# Mutating a nanobody against argininosuccinate lyase

The target is bacterial argininosuccinate lyase, possibly a single domain of it: MRVFGKIALAAVFMSLSAQAVAEDLEFLLGNETGVEIVGFYVSHPGTGSWEENLLEGDVLPSPGEVTVTIADGRDNCEYDIRTEFADGEFFEDYNLDLCELGAYVFQ

The starting nanobody, numbered sequentially like the target: QVQLVESGGGLVQAGGSLRLSCAASGSDLSLYQTGWYRQAPGKQRELVAAITRRGYTNYADSVKGRFTLSRDNAKNTVYLQMNSLKPEDTAVYYCNVYARERYWGQGTQVTVSS

A model of the two together, with the target as the first chain:
């Protein structure tokens, strides 16, 4: 069944593939470790350096969660990620697919 | 040079369990982050579980509560205990370590029949 908009439509079925338009990426960063997360970096693969700390001057307490938004105008899904903890621990993940990611939780 | 060898894959029925092993040589795994990734046919490689040097873990939502990552320093080996396996867990599983460079094993096949 076809739903009309404001324009009269013929019974032409157009297969509209969902085209990837450069959109913001969103996912949940979670912290259940007992130690604050003090840095969260997302950068292009292969840049050789980390970009801005997306937490800025804030920390993510434990337990805690925050929605991370990546708004860099790119249409690729793979990013390098670095998470830093208040006790000096860190985790680096390379070529992580952020388009498919719903949550990213440390415990 | 760091070499990683995965083992423990196989065919198992849904609801079953497997334990994957990743034995390392050329580096002490306890000094570095280590992870398990998987790739199903036609899909990109995805994170399954990882552990930091101090022991913080990150599990994909789809495996949380079912899979457990652990290390045995005496054997220089990291494990993935996979319980309550589902057909959607079918994939080649790779371990990875970051020790100044990223190193991957050759992978071990896990097939879960319904």
């Amino acid at each position: 069944m076809r739903v009309f908009g404001k324009i009269a439509l013929a019974a032409v079925f157009m297969s509209l593939s969902a085209q990837a338009v450069a959109e913001d990426l969103e996912f949940l960063l979670g912290n259940e470790t007992g130690v604050e997360i003090v840095g969260f970096y997302v950068s292009h693969p292969g840049t050789g350096s980390w970009e801005e700390n997306l937490l800025e001057g804030d920390v993510l307490p434990s337990p805690g969660e925050v929605t991370v938004t990546i708004a860099d105008g790119r249409d690729n899904c793979e990013y390098d990620i670095r998470t830093e903890f208040a006790d000096g621990e860190f985790f680096e993940d390379y070529n992580l697919d952020l388009c498919e990611l719903g949550a990213y939780v440390f415990q | 040079q760091v070499q990683l060898v995965e083992s423990g894959g196989g065919l198992v029925q849904a609801g079953g369990s497997l334990r994957l092993s990743c034995a390392a040589s050329g580096s002490d795994l306890s000094l570095y982050q280590t992870g398990w990734y998987r790739q199903a046919p036609g899909k990109q490689r995805e994170l399954v579980a990882a552990i930091t040097r101090r022991g913080y873990t990150n599990y994909a939502d789809s495996v949380k509560g079912r899979f457990t990552l652990s290390r045995d320093n005496a054997k220089n080996t990291v494990y993935l205990q996979m319980n309550s396996l589902k057909p959607e867990d079918t994939a080649v599983y790779y371990c990875n370590v970051y020790a100044r460079e990223r190193y991957w094993g050759q992978g071990t096949q896990v097939t879960v029949s319904s």

All structures and binding outcomes here are computed predictions, not measurements.

Step 1. When it comes to mutating glutamine 33 to tyrosine in the binder's CDR1 loop, predicted binding gets much worse. Gln33 lies against the target's Phe91 and Glu92 and hydrogen-bonds to the Glu92 backbone. The variant has no reliable pose, perhaps because a rigid ring cannot fit where the slender amide does. Gln33 stays.

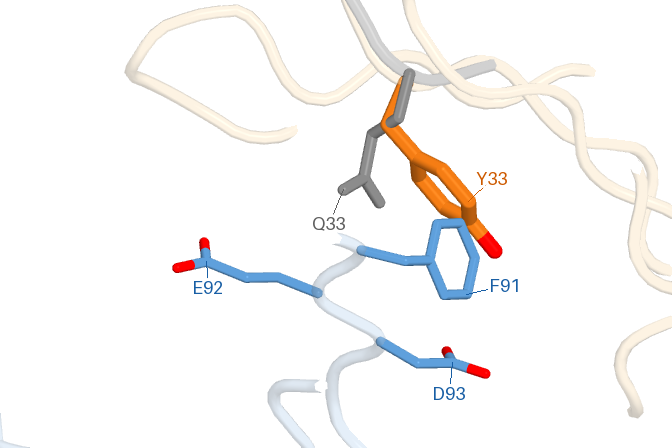
Glutamine 33 to tyrosine, overlaid on the earlier pose near Phe91, Glu92 and Asp93, with the old side chain gray, the new one orange and target residues blue. The close-ups each come from a single predicted structure, whose polar contacts are dashed; the text goes by what most predictions agree on, which may be fewer bonds.

Step 2. Compared with the best design so far, the binder carrying arginine 53 to histidine in CDR2 and arginine 102 to histidine in CDR3 shows about the same predicted affinity. His53 loses the salt bridge to the target's Glu89 but keeps the backbone hydrogen bond, and His102 touches the target's Tyr94 as arginine did. The binder's Tyr98 trades Tyr94 for the target's Phe90. Neither mutation is kept.

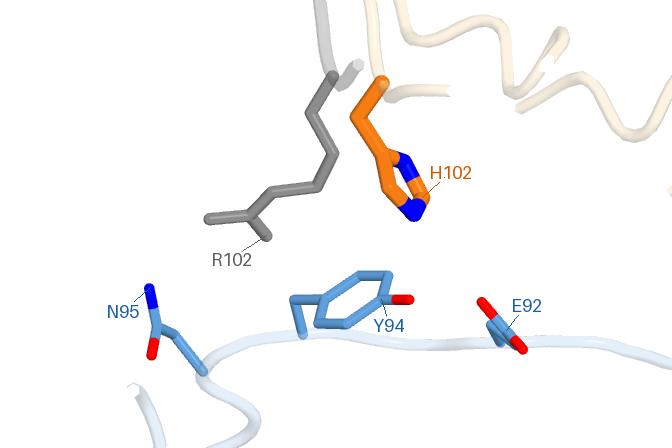
Arginine 102 to histidine, near the target's Glu92, Tyr94 and Asn95.

Step 3. The verdict on arginine 54 to lysine with asparagine 58 to leucine, both in CDR2, is a predicted improvement. Lys54 trades a hydrogen bond to the target's Asp87 backbone for plain contact, and keeps its own backbone bond to Glu89. Asn58 touched the target's Tyr104 and Phe106, while Leu58 also reaches Phe91 and Val105. Leucine plausibly suits this hydrophobic patch, though the two mutations cannot be credited separately. Both carry forward.

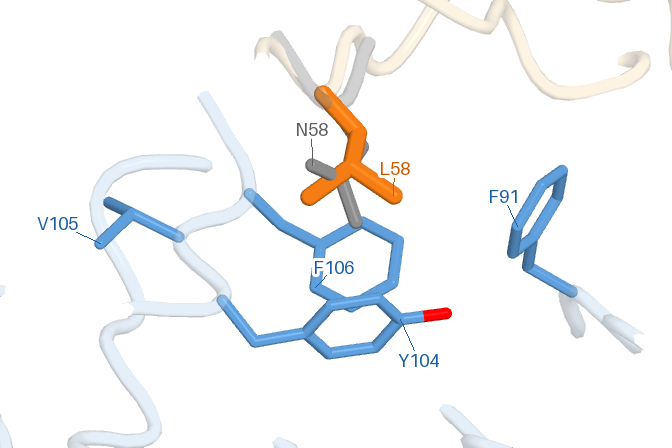
Asparagine 58 to leucine, among the target's Phe91, Tyr104, Val105 and Phe106.

Step 4. With tyrosine 56 to tryptophan and leucine 58 to valine in CDR2, predicted binding falls sharply. Tyr56 rests on the target's Thr33, Phe85 and Glu89 and hydrogen-bonds to Asp87, while Leu58 covers the hydrophobic patch. The variant finds no dependable pose. Tryptophan may be too bulky, valine too short, or both, and the pair is dropped.

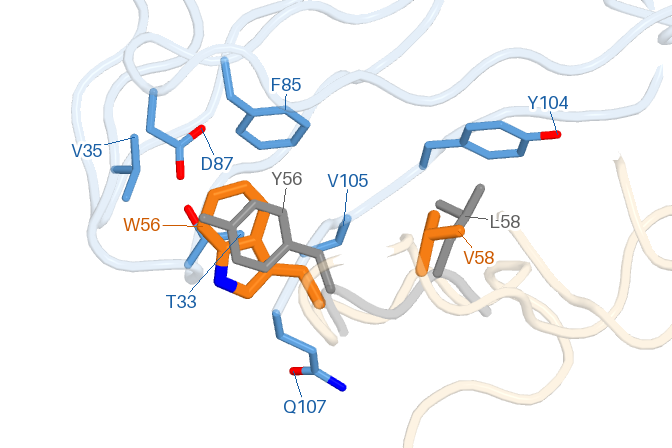
Tyrosine 56 to tryptophan and leucine 58 to valine, near the target's Thr33, Phe85, Asp87, Tyr104 and Val105.

Step 5. Against the best design so far, tyrosine 56 to phenylalanine alone shows a loss of predicted affinity. The ring keeps its target neighbors and adds Val35, but without a hydroxyl it cannot hydrogen-bond to Asp87. That bond seems to matter, and a new salt bridge from the binder's Lys54 to Asp87 does not make up for it. Tyr56 stays.

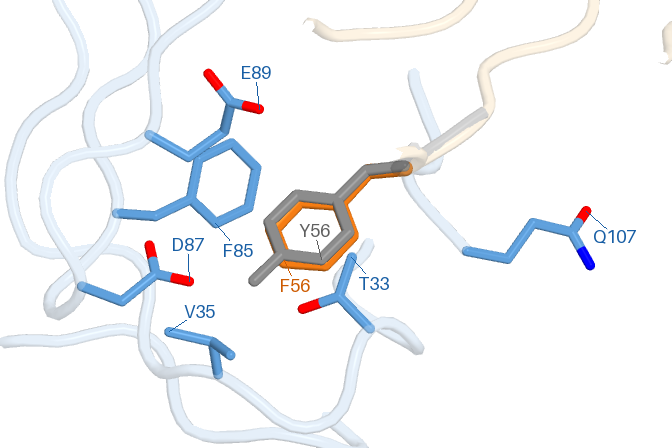
Tyrosine 56 to phenylalanine, beside the target's Thr33, Val35, Phe85, Asp87 and Glu89.

Step 6. For tyrosine 98 to isoleucine in CDR3, the computed verdict is a greatly improved binder. Tyrosine touched only the target's Tyr94, whereas isoleucine also reaches Phe91 and Asp93. The compact, branched side chain probably sits more snugly against this strand. Elsewhere, the binder's Tyr56 leans on Asp87, Tyr59 meets the target's Gln107, and Lys64 forms a salt bridge with the target's Glu32. Ile98 carries forward.

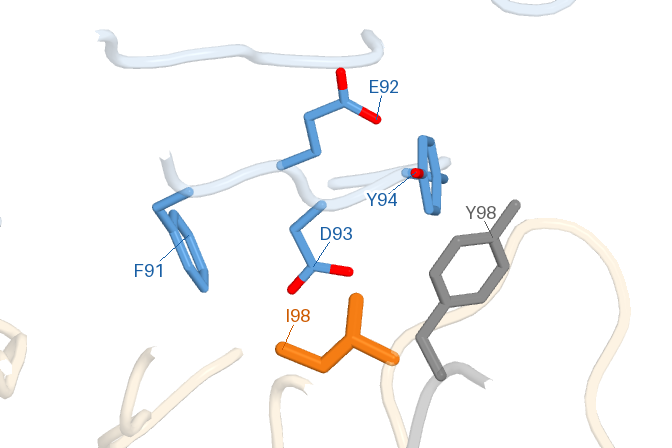
Tyrosine 98 to isoleucine, with the old binder overlaid on the new pose, along the target's Phe91, Glu92, Asp93 and Tyr94.

Step 7. When isoleucine 98 goes to phenylalanine, modelled binding gets worse. The ring keeps the target's Tyr94 and picks up Glu92, but gives up Phe91 and Asp93. The binder's Arg100 also loses its salt bridge to the target's Asp80 and its contact with Tyr94. Like tyrosine, this aromatic seems the wrong shape for the site, so Ile98 stays.

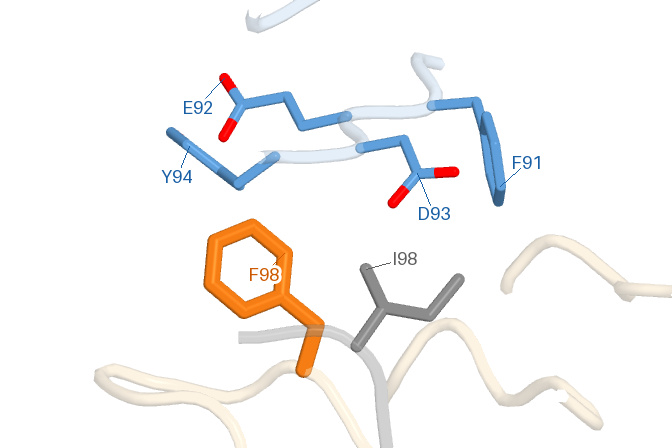
Isoleucine 98 to phenylalanine, along the target's Phe91, Glu92, Asp93 and Tyr94.

Step 8. Next to the best design so far, the binder carrying threonine 52 to methionine in CDR2 shows a large loss of predicted affinity. Thr52 hydrogen-bonds to the target's Glu89 and nestles against Phe91. Methionine is longer and has no hydroxyl, either of which might explain why no convincing pose emerges. Thr52 stays.

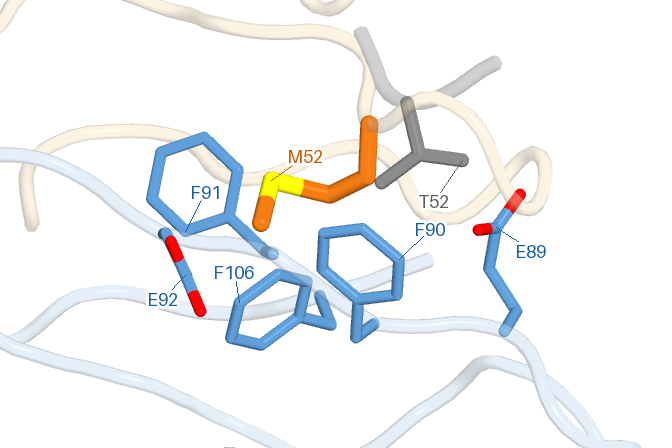
Threonine 52 to methionine, overlaid on the earlier pose near the target's Glu89, Phe90 and Phe91.

Step 9. The verdict on glycine 55 to isoleucine in CDR2 is a badly impaired binder in the prediction. Gly55 only grazes the target's Glu89, so contacts do little to explain why the variant has no reliable pose. Glycine allows backbone angles that isoleucine resists, and the loop may need them. Gly55 stays.

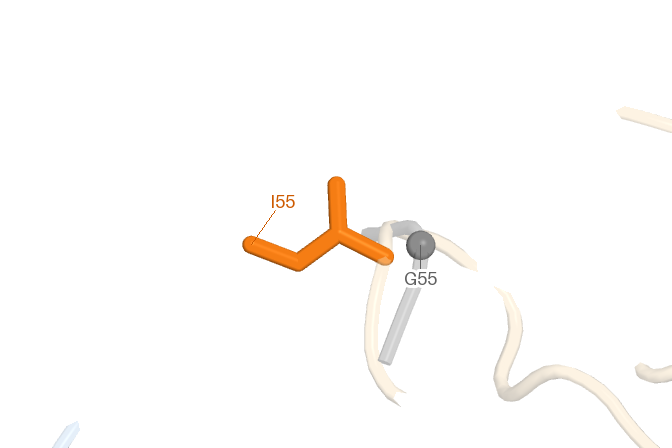
Glycine 55 to isoleucine, with no target residue close enough to draw.

Step 10. As for alanine 99 to leucine in CDR3, predicted binding stays about where it was. Both side chains just brush the target's Tyr94, so the extra hydrophobic bulk apparently finds little to cover. The mutation is not kept.

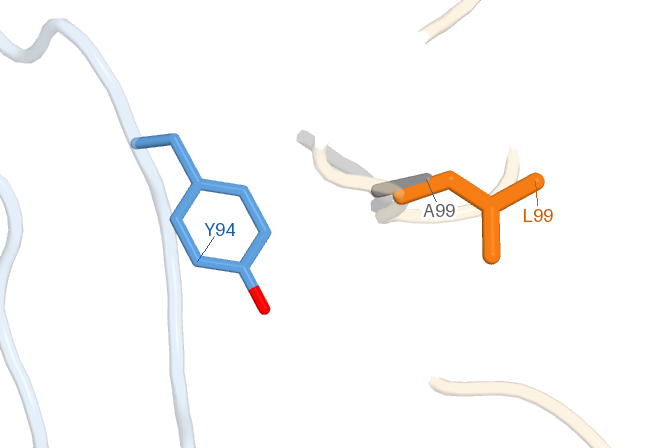
Alanine 99 to leucine, near the target's Tyr94.

Step 11. Relative to the best design so far, tyrosine 56 to histidine with arginine 100 to asparagine in CDR3 shows a steep drop in predicted affinity. His56 keeps the hydrogen bond to the target's Asp87 and most of tyrosine's contacts. Asn100 loses the Asp80 salt bridge and the Tyr94 contact, and the binder's Ile98 slips off Phe91 and Asp93. The binder's Gln44 gains a hydrogen bond to the target's Glu78. Either mutation could contribute to the drop, and neither is kept.

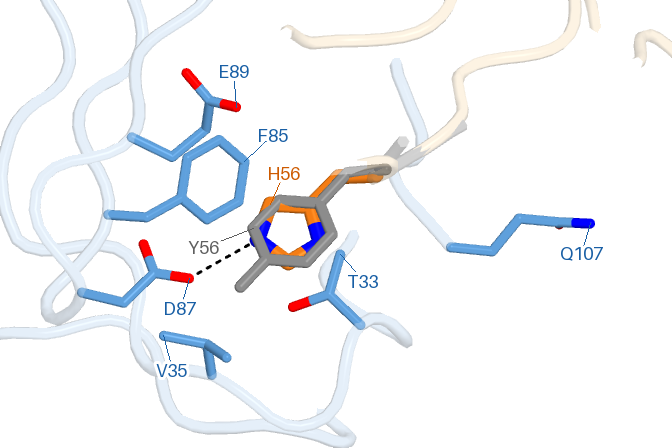
Tyrosine 56 to histidine, beside the target's Thr33, Phe85, Asp87 and Glu89.

Step 12. For arginine 102 to proline, the predicted verdict is an improved binder. Arg102 by now forms a salt bridge with the target's Asp93, while proline makes no lasting contact. The binder's Tyr37 also lets go of Asp93, and Lys64 of Glu32. In return, the binder's Lys54, Tyr56 and Asp61 gain contacts with the target's Asp87, Val35 and Ala103 backbone, respectively. These trades do not clearly explain the gain, though proline may stiffen CDR3 helpfully. Pro102 carries forward.

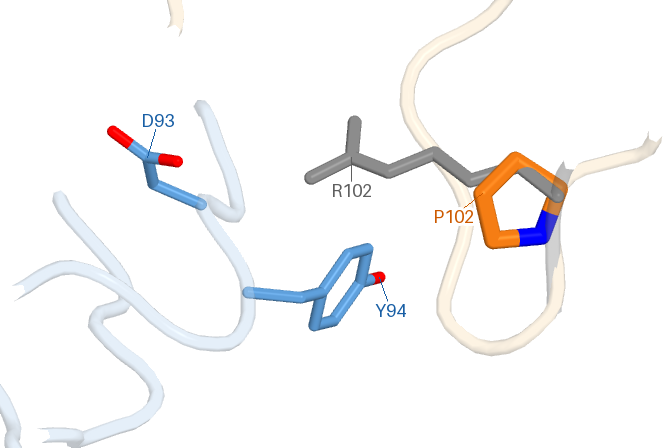
Arginine 102 to proline, near the target's Asp93 and Tyr94.

Step 13. With isoleucine 98 to methionine, computed binding gets worse. Isoleucine presses against the target's Phe91 and Tyr94, but methionine only skims Glu92 and Tyr94, and the binder's Asp61 loses its hydrogen bond to Ala103. Being hydrophobic is apparently not enough without the compact, branched shape. Ile98 stays.

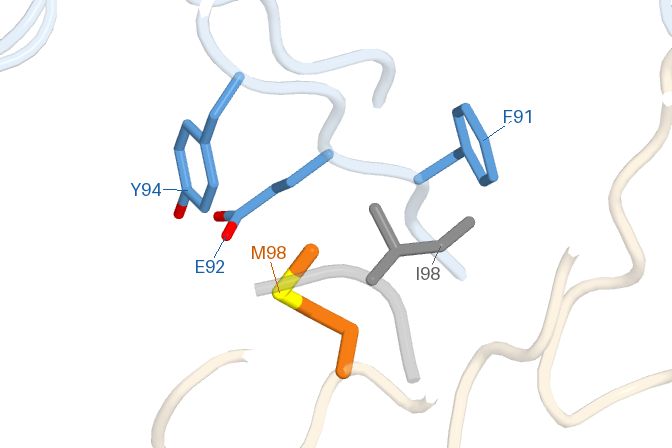
Isoleucine 98 to methionine, near the target's Phe91, Glu92 and Tyr94.

Step 14. Compared with the best design so far, the binder carrying tyrosine 56 to asparagine shows much lower predicted affinity. Asparagine keeps only the target's Thr33, losing Val35, Phe85, Glu89 and the hydrogen bond to Asp87. Lys54 again forms a salt bridge with Asp87. The larger loss than with phenylalanine suggests that the ring matters as well as the hydroxyl. Tyr56 stays.

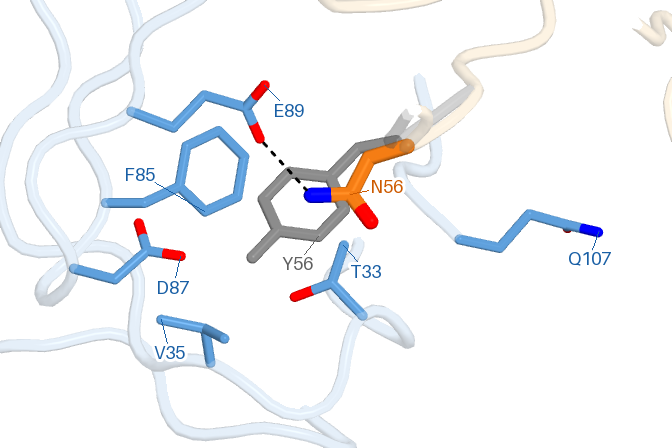
Tyrosine 56 to asparagine, near the target's Thr33, Val35, Phe85, Asp87 and Glu89.

Step 15. The verdict on arginine 53 to asparagine with arginine 100 to asparagine is a predicted impairment. Asn53 keeps the backbone bond to the target's Glu89 but loses arginine's contact with Phe90, and Asn100 again leaves Asp80 and Tyr94. The binder's Tyr37 and Gln44 gain hydrogen bonds, while Tyr59 and Asp61 lose their contacts. Losing Arg100 is a plausible cause, though it is never tested alone. Both arginines stay.

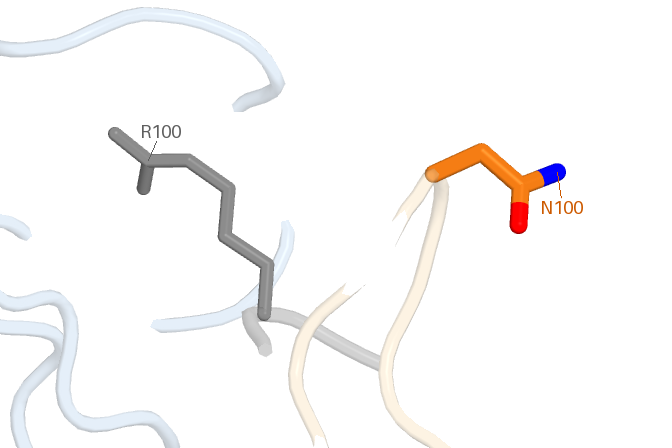
Arginine 100 to asparagine, with the old binder overlaid on the new pose and no target residue close enough to draw.

Step 16. When it comes to threonine 52 to valine with tyrosine 56 to leucine, predicted binding gets far worse. The pair removes the hydroxyls that bond to the target's Glu89 and Asp87, along with the ring that rests on Phe85, and no trustworthy pose remains. Valine is close to threonine in shape, but its effect cannot be separated from leucine's. Neither is kept.

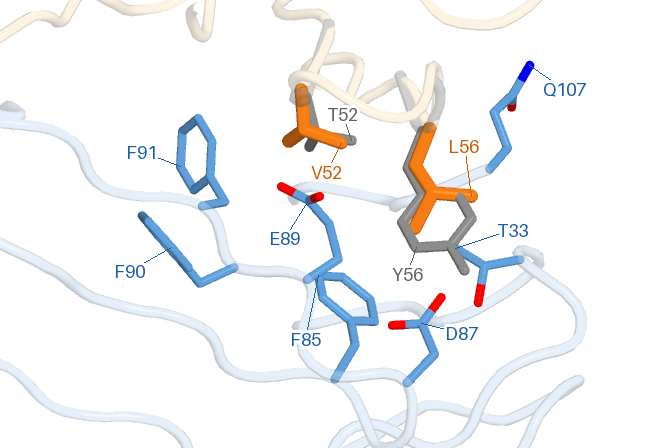
Threonine 52 to valine and tyrosine 56 to leucine, near the target's Phe85, Asp87, Glu89 and Phe91.

Step 17. Against the best design so far, tyrosine 59 to histidine in CDR2 shows essentially no change in predicted affinity. Tyrosine rests on the target's Gln107, while histidine only grazes Gln107 and Val105, which suggests this contact contributes little. Tyr59 stays.

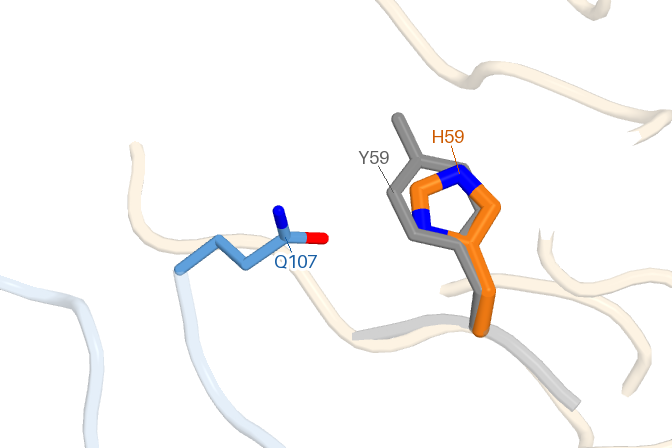
Tyrosine 59 to histidine, near the target's Gln107.

The best design overall comes from step 12 and carries arginine 54 to lysine, asparagine 58 to leucine, tyrosine 98 to isoleucine and arginine 102 to proline. It is predicted to bind far better than the starting nanobody, with a confidently modelled interface.

Its sequence is: QVQLVESGGGLVQAGGSLRLSCAASGSDLSLYQTGWYRQAPGKQRELVAAITRKGYTLYADSVKGRFTLSRDNAKNTVYLQMNSLKPEDTAVYYCNVIAREPYWGQGTQVTVSS

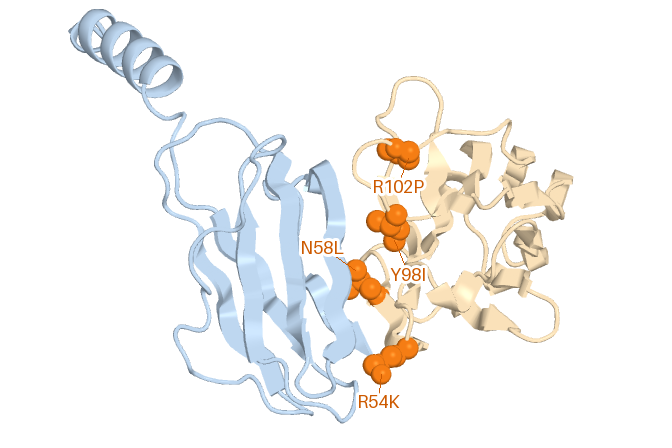
The whole final complex, with the target pale blue, the binder pale orange and the side chains that differ from the start as orange spheres.

So what does this target want? The predictions favor a binder that covers its exposed hydrophobic strand residues while pairing with the acidic ones nearby. In CDR2, that means a small hydroxyl side chain at 52 for the target's Glu89, glycine at 55, and tyrosine at 56, with its ring on Phe85 and its hydroxyl on Asp87. Leucine at 58, which arrives together with Lys54, covers the patch from Phe91 to Phe106. Backbone hydrogen bonds from binder positions 53 and 54 to Glu89, and from Thr57 to Gln107, complete this side.

Elsewhere, the predictions favor glutamine at 33 for the target's Glu92 backbone, compact isoleucine at 98 against Phe91 and Tyr94, proline at 102, and probably arginine at 100 for Asp80. Positions 59 and 99 tolerate the substitutions tried. The models argue against extra bulk at 33, 52 and 55, rings or methionine at 98, and giving up either the ring or the hydroxyl of Tyr56.